# Antibody substitutions at the interface with a cupin

The target is a cupin from Planctomycetota: MTISLVEFEPHATVEPHSHPHEQMGILLTGNLTFVIAGESHPVHAGGMWRIPGGVEHSAIAGSEAVQAIDIFHPVRADYQ

The starting antibody Fv, with each chain numbered sequentially: VH: QVQLQESGPGLVKPSQTLSLTCSFSGFSFSSSNILVGWIRQPSGKGLEWLAYIDYKDEKSYNPSLKSRLTISKDTSKNQVSLKITSVTAADTAVYFCARGSSILFSYWGQGTLVTVSS VL: DIQMTQSTSSLSASVGDRVTITCRASQRIKNRLAWYQQKPGKAVKLLIYYADLLTSGVPSRFSGSGSGTDYTLTISSLQQEDFATYFCQQSYNKVFTFGQGTKLEIK

Here is the predicted structure of the unmutated complex.
């Protein structure tokens, strides 16, 4: 299991991608819109998400800086 | 506070290389999924995107101009540079740099005019 | 290459009018569409991103809609400060393309 603190500048974007790891997280500050399997999911501070392994997703930071905690299972060797 | 400022030569002779520098503050490449791009606007005309470079040093160029464009960054100086080779009068424009992401440009400089004339 | 067409190059309207500006992509762009406002002597301003997400500090009278190839920017009640040129921009496949712009003039 990999746990990361993630910080985004306003309007930063994670391009559509997929990975075998299940991804979960919690938004600490700011706002995000996830696009998961083509559907938009806005998330506000205190909100949480779960993305099954292999599902294409992207994320769009809103007009404020973002802090979030990302959790991956199994471990993401490319983050180590 | 995010700020970007373009600097350029003002006047360039045909066939020479145009060099532009974008100096920025209020953000860095080291911790964000962001990019800096160049957009130009000839007088009385629309906006034309030229290139971007992102936080991973990945680059993209306008396909119609790709052979003449080179973008680079100096992360220690908070600068992004653009070179345009073999300029003609068609390259006369206001040149903007802007910070954005893969879908948008959220912060723009004021632009710098470059005139290509003998 | 994806082409972006704003079919109206100039539009006249009065303060208080509802204004709609359209933008068409030559292929589907998966909502990767932004709207910008440009005024002489001012920095270009991002209004809308991802088709319908409003940038912070942009008045709520501005909205975006559309999907696929057809996108619109709407100003629900035009104000004096809204006279400007408006550009759409797509971002599919790591390439940015702007529409030619729509100039909004006071009638």

All structures and binding outcomes here are computed predictions, and none has been measured in an assay.

## Around target H11 and S63

Heavy S106, in CDR-H3, rests against target H11. Should heavy S106A be considered a downgrade from the starting design?

Result: No, it is a predicted upgrade and is carried forward. Alanine keeps the contact with target H11, although heavy S101 stops packing against target T13. The hydroxyl appears unnecessary, and a methyl group may sit more comfortably against the histidine ring.

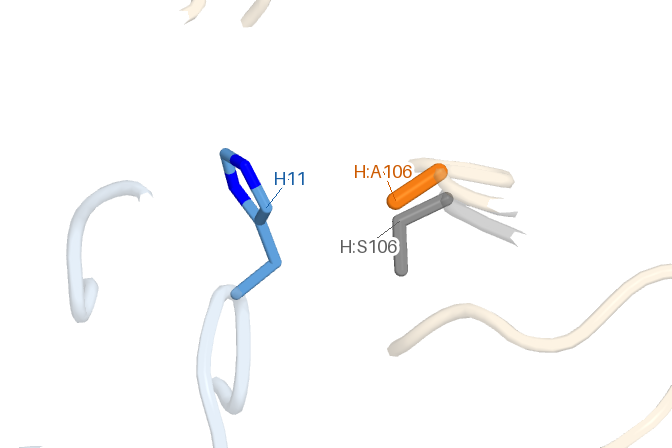
Heavy S106A beside target H11, with the old side chain in gray, the new one in orange and the target in blue. The close-ups each come from a single predicted structure, whose polar contacts are dashed; the text counts only contacts that most of the models share.

Light Y49, a framework residue, lies against target H11 and I60. In the model, does light Y49F tighten or loosen the complex?

Result: Neither; predicted binding is about the same, and the best design so far keeps tyrosine. Phenylalanine touches the same residues, which suggests that the ring matters more than its hydroxyl.

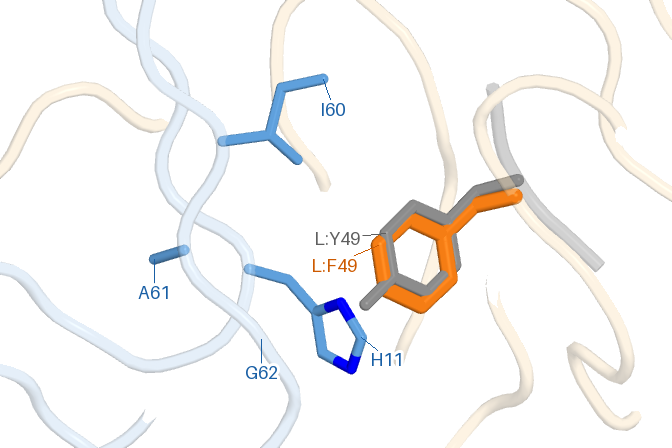
Light Y49F with target H11, I60, A61 and G62.

Light S56, in CDR-L2, makes a backbone hydrogen bond with target S63. Does light S56F damage binding?

Result: It does; predicted binding suffers badly, and serine stays. The model cannot place this design reliably, so its contacts are unknown. A backbone bond need not depend on the side chain, but a bulky ring may hinder the close approach it requires.

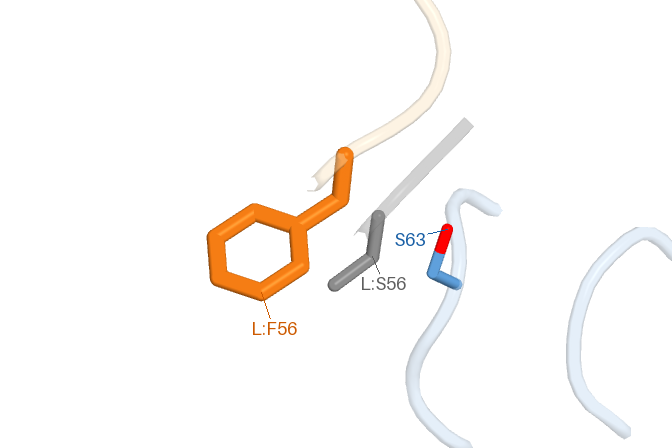
Light S56F near target S63.

Heavy Y107, in CDR-H3, only grazes target P10 and H11. With heavy Y107L, does the antibody become less sticky toward the target?

Result: Yes, it is predicted to be less sticky, and the substitution is dropped. Leucine makes no lasting target contact. Heavy N33 also loses its backbone hydrogen bond with target T13, heavy I34 its packing against target A12, and heavy R99 its bond to the backbone of target P10. The tyrosine may therefore brace the loops that make those contacts.

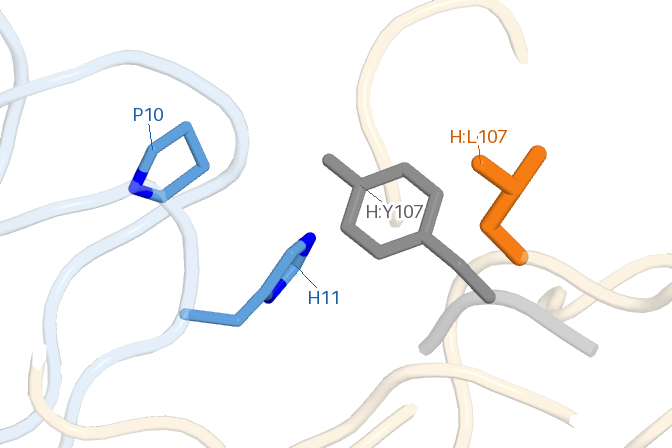
Heavy Y107L with target P10 and H11.

## Heavy CDR-H3 and the target loop

Heavy R99 donates a hydrogen bond to the backbone of target P10. Does heavy R99S improve complementarity at the interface?

Result: No, predicted binding worsens greatly, and arginine is kept. No dependable arrangement of the complex emerges. Serine is probably too short to reach the backbone carbonyl, and it also removes a positive charge near target E9.

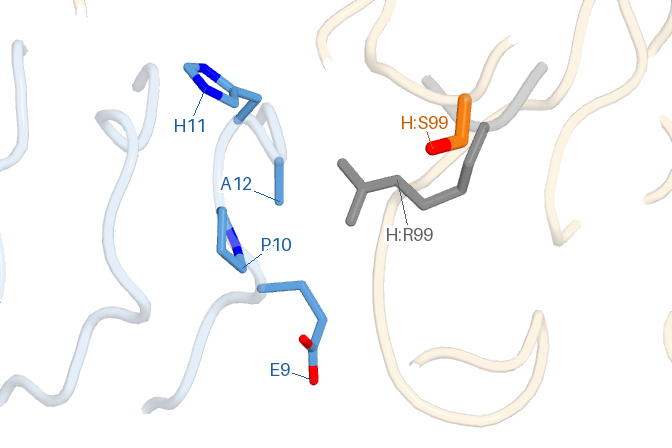
Heavy R99S with target E9, P10, H11 and A12.

Heavy I103 touches target I60, while heavy L104 sits against target H11. Does the heavy I103F/L104E design lose affinity?

Result: Yes, predicted affinity falls steeply, and neither substitution is kept. The model finds no convincing binding position. Added bulk at one site or a charge replacing a nonpolar contact at the other could be responsible, and this design cannot separate them.

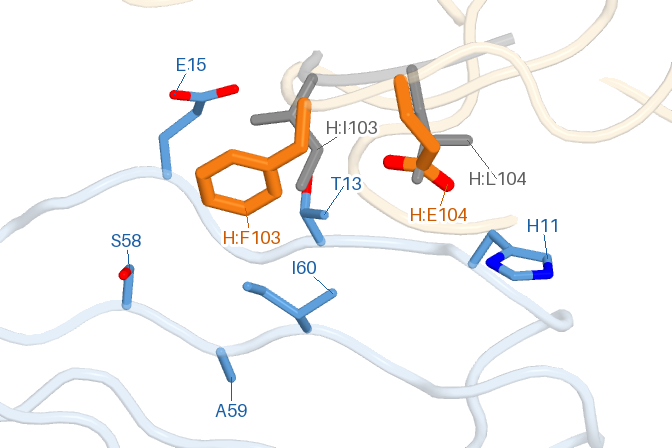
Heavy I103F/L104E with target residues including H11, T13, E15 and I60.

Heavy L104Y changes only the leucine that lies against target H11. Should this design be considered a downgrade from the best design so far?

Result: Yes, a large predicted downgrade, so leucine remains. The complex is too uncertain to show new contacts. The space beside target H11 may suit the shape of leucine and not a longer, rigid ring.

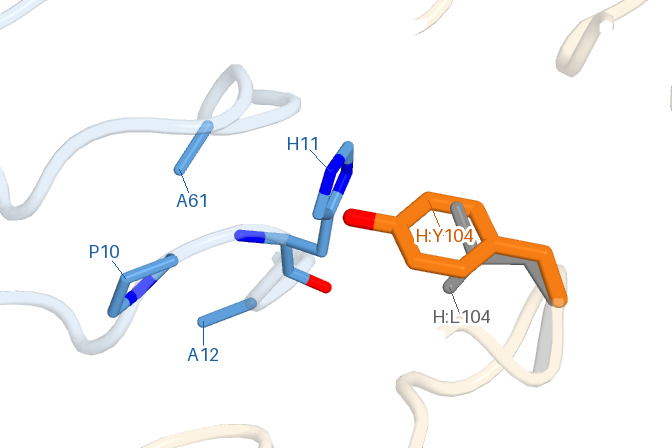
Heavy L104Y laid onto the earlier design's pose, with target P10, H11, A12 and A61.

## The heavy chain along target E7 to V14

Heavy S32, in CDR-H1, brushes target E7, F8 and A12. In the model, does heavy S32I tighten or loosen the complex?

Result: It tightens the modelled complex and joins heavy S106A in the best design so far. Isoleucine packs against target F8. Heavy N33 now touches target V14, heavy R99 gains a hydrogen bond to the backbone of target H11, and heavy S101 regains its packing with target T13. The gain may come from the nonpolar contact, from better seating of the loops, or both.

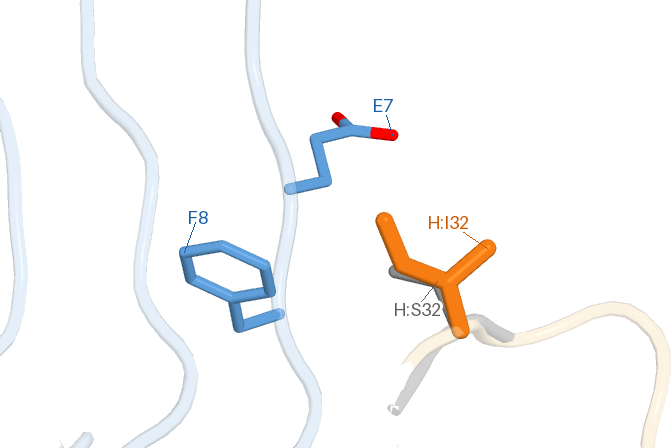
Heavy S32I beside target E7 and F8.

Heavy S101, in CDR-H3, nestles against target A12 and T13 and hydrogen-bonds to the latter. Does heavy S101I damage binding?

Result: It does; predicted binding suffers severely, and serine is retained. The model gives no trustworthy placement. Isoleucine has no hydroxyl for the hydrogen bond, and its branched side chain probably crowds the target loop.

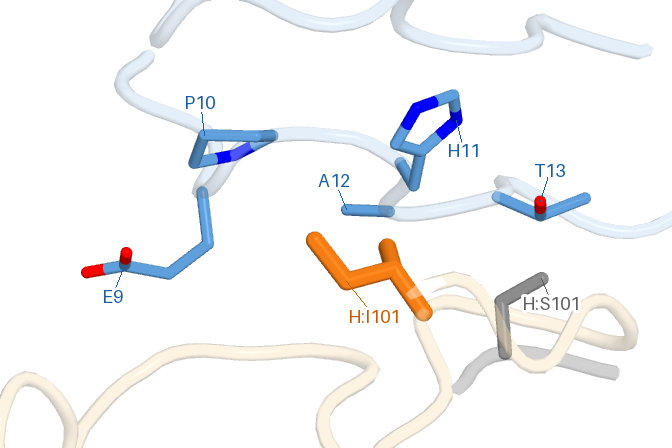
Heavy S101I laid onto the earlier design's pose, with target E9 through T13.

Heavy L104I replaces the leucine touching target H11 with its isomer. Does the antibody become less sticky?

Result: Yes, far less sticky in the prediction, and leucine again stays. No reliable contacts can be read. Isoleucine is just as large and similarly nonpolar but branches nearer the backbone, so this outcome, like that of tyrosine, points to a need for a particular shape.

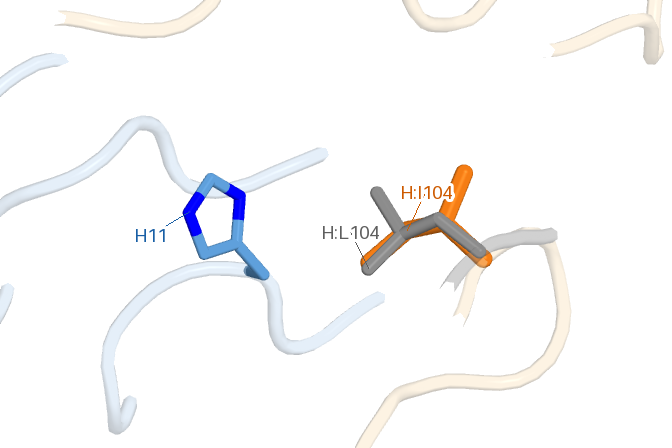
Heavy L104I next to target H11.

In CDR-H1, heavy F29 has no consistent target contact, and heavy I32 rests against target F8. Does heavy F29L/I32P improve complementarity?

Result: Yes, predicted binding improves, and both substitutions are carried forward. Heavy L29 likewise makes no steady contact, while heavy P32 gives up target F8 and only skims target A12. The contacts do not explain the gain. Proline might stiffen the loop or leucine might adjust its internal packing, but neither can be credited alone.

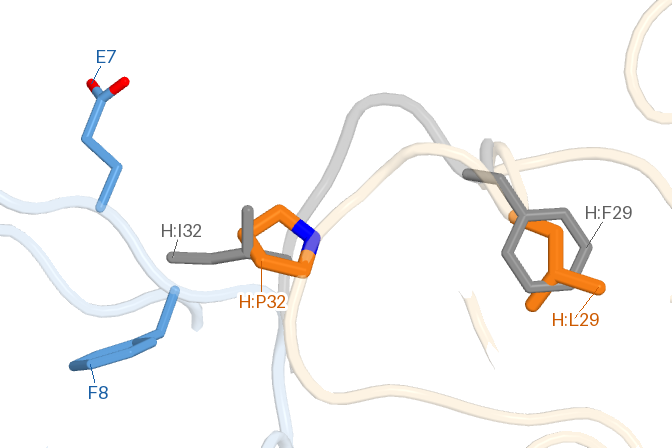
Heavy F29L/I32P with target E7 and F8.

## Around target I60, T13 and E15

The ring of light Y49 spans target H11 and I60. Does the light Y49R design lose affinity?

Result: Yes, much of the predicted affinity is lost, and tyrosine stays. The model does not settle on a bound arrangement. Since phenylalanine is tolerated, a flexible, charged side chain is probably a poor substitute for a flat ring against nonpolar target I60.

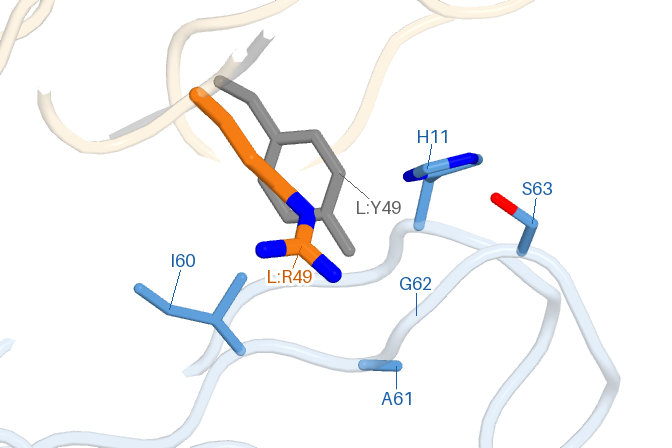
Light Y49R laid onto the earlier design's pose, with target H11 and I60 through S63.

Heavy S101 touches target A12 and hydrogen-bonds to target T13, while light Y50, in CDR-L2, covers target V35 and I60. Is heavy S101V/light Y50N a downgrade from the best design so far?

Result: Yes, a severe predicted downgrade, and both are discarded. The binding geometry is uncertain. Valine removes a hydroxyl and adds branching, as isoleucine does there, and asparagine puts a short polar group opposite a hydrophobic patch. Either or both could account for the loss.

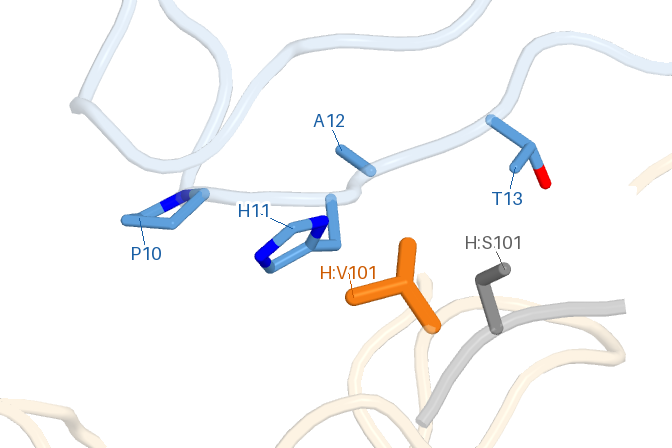
Heavy S101V with target P10, H11, A12 and T13.

Heavy I103 now lies against both target T13 and I60. In the model, does heavy I103F on its own tighten or loosen the complex?

Result: It loosens the modelled complex greatly, so isoleucine is kept. Yet phenylalanine preserves both contacts and reaches target P16, and heavy Y107 gains packing against target H11. These contacts do not explain the loss, though fitting the larger ring may introduce strain.

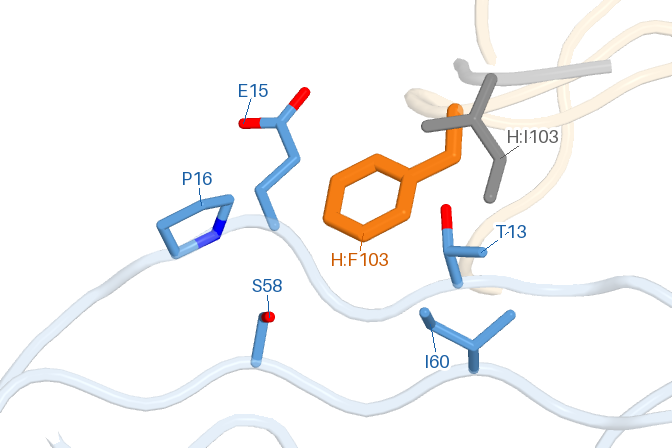
Heavy I103F with target T13, E15, P16, S58 and I60.

Light Y50 lies across target V35 and I60, both on strands. Does light Y50M damage binding?

Result: It does; predicted binding suffers, and tyrosine remains. Methionine still touches target I60 but loses target V35. A broad ring seems to cover this patch better than a slender chain, even a hydrophobic one.

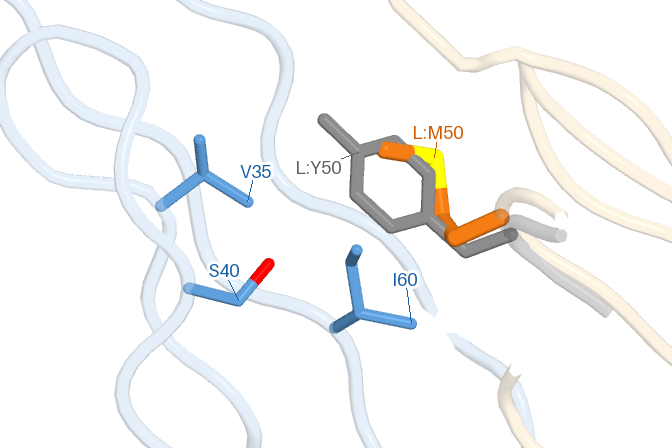
Light Y50M with target V35, S40 and I60.

Heavy S102 touches target E15 and forms a hydrogen bond with it. With heavy S102H, does the antibody become less sticky?

Result: No, it is predicted to be about equally sticky, and the best design so far keeps serine. Histidine packs against target E15 without the hydrogen bond. Either that bond adds little or the larger contact surface compensates for it.

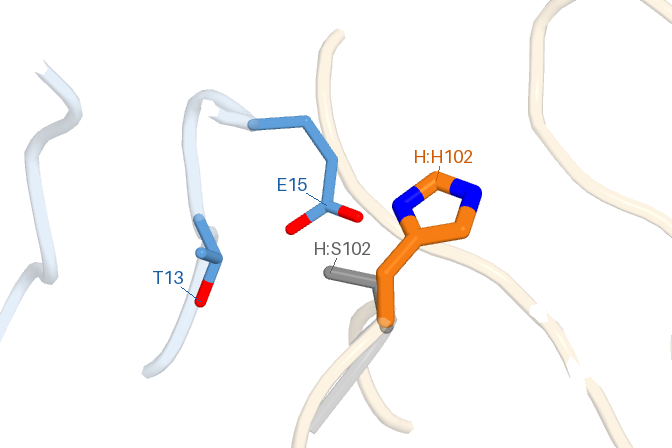
Heavy S102H beside target T13 and E15.

## The whole interface

The best design overall carries heavy F29L/S32P/S106A and an unchanged light chain. It is predicted to bind far better than the start, and its interface is modelled with confidence.

Its sequence is: VH: QVQLQESGPGLVKPSQTLSLTCSFSGFSLSSPNILVGWIRQPSGKGLEWLAYIDYKDEKSYNPSLKSRLTISKDTSKNQVSLKITSVTAADTAVYFCARGSSILFAYWGQGTLVTVSS VL: DIQMTQSTSSLSASVGDRVTITCRASQRIKNRLAWYQQKPGKAVKLLIYYADLLTSGVPSRFSGSGSGTDYTLTISSLQQEDFATYFCQQSYNKVFTFGQGTKLEIK

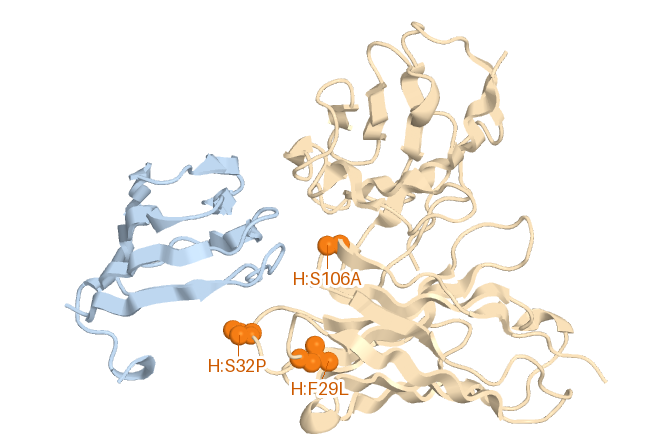
The whole final complex, with the target in pale blue, the antibody in pale orange and side chains that differ from the start as orange spheres.

What does this target want from a binder?

The predictions favor hydrogen bonds along the target loop from P10 to E15. A long donor, heavy R99, reaches the backbone of target P10 and H11, while small, polar heavy S101 and the backbone of heavy N33 hold target T13. Target E15 forms a salt bridge with light R32, which is untested here, and accepts serine or histidine at heavy 102.

Around target H11, V35 and I60, they favor closely fitted nonpolar surfaces: isoleucine at heavy 103, leucine at heavy 104, alanine at heavy 106, tyrosine or phenylalanine at light 49, and tyrosine at light 50. They also favor heavy Y107 and the pair of heavy L29 and P32, which make little direct contact and may support loop shape.

The changes they disfavor are added bulk at light 56 or heavy 101 and 103, a different shape at heavy 104, a short side chain at heavy 99, and loss of the ring at light 49, light 50 or heavy 107.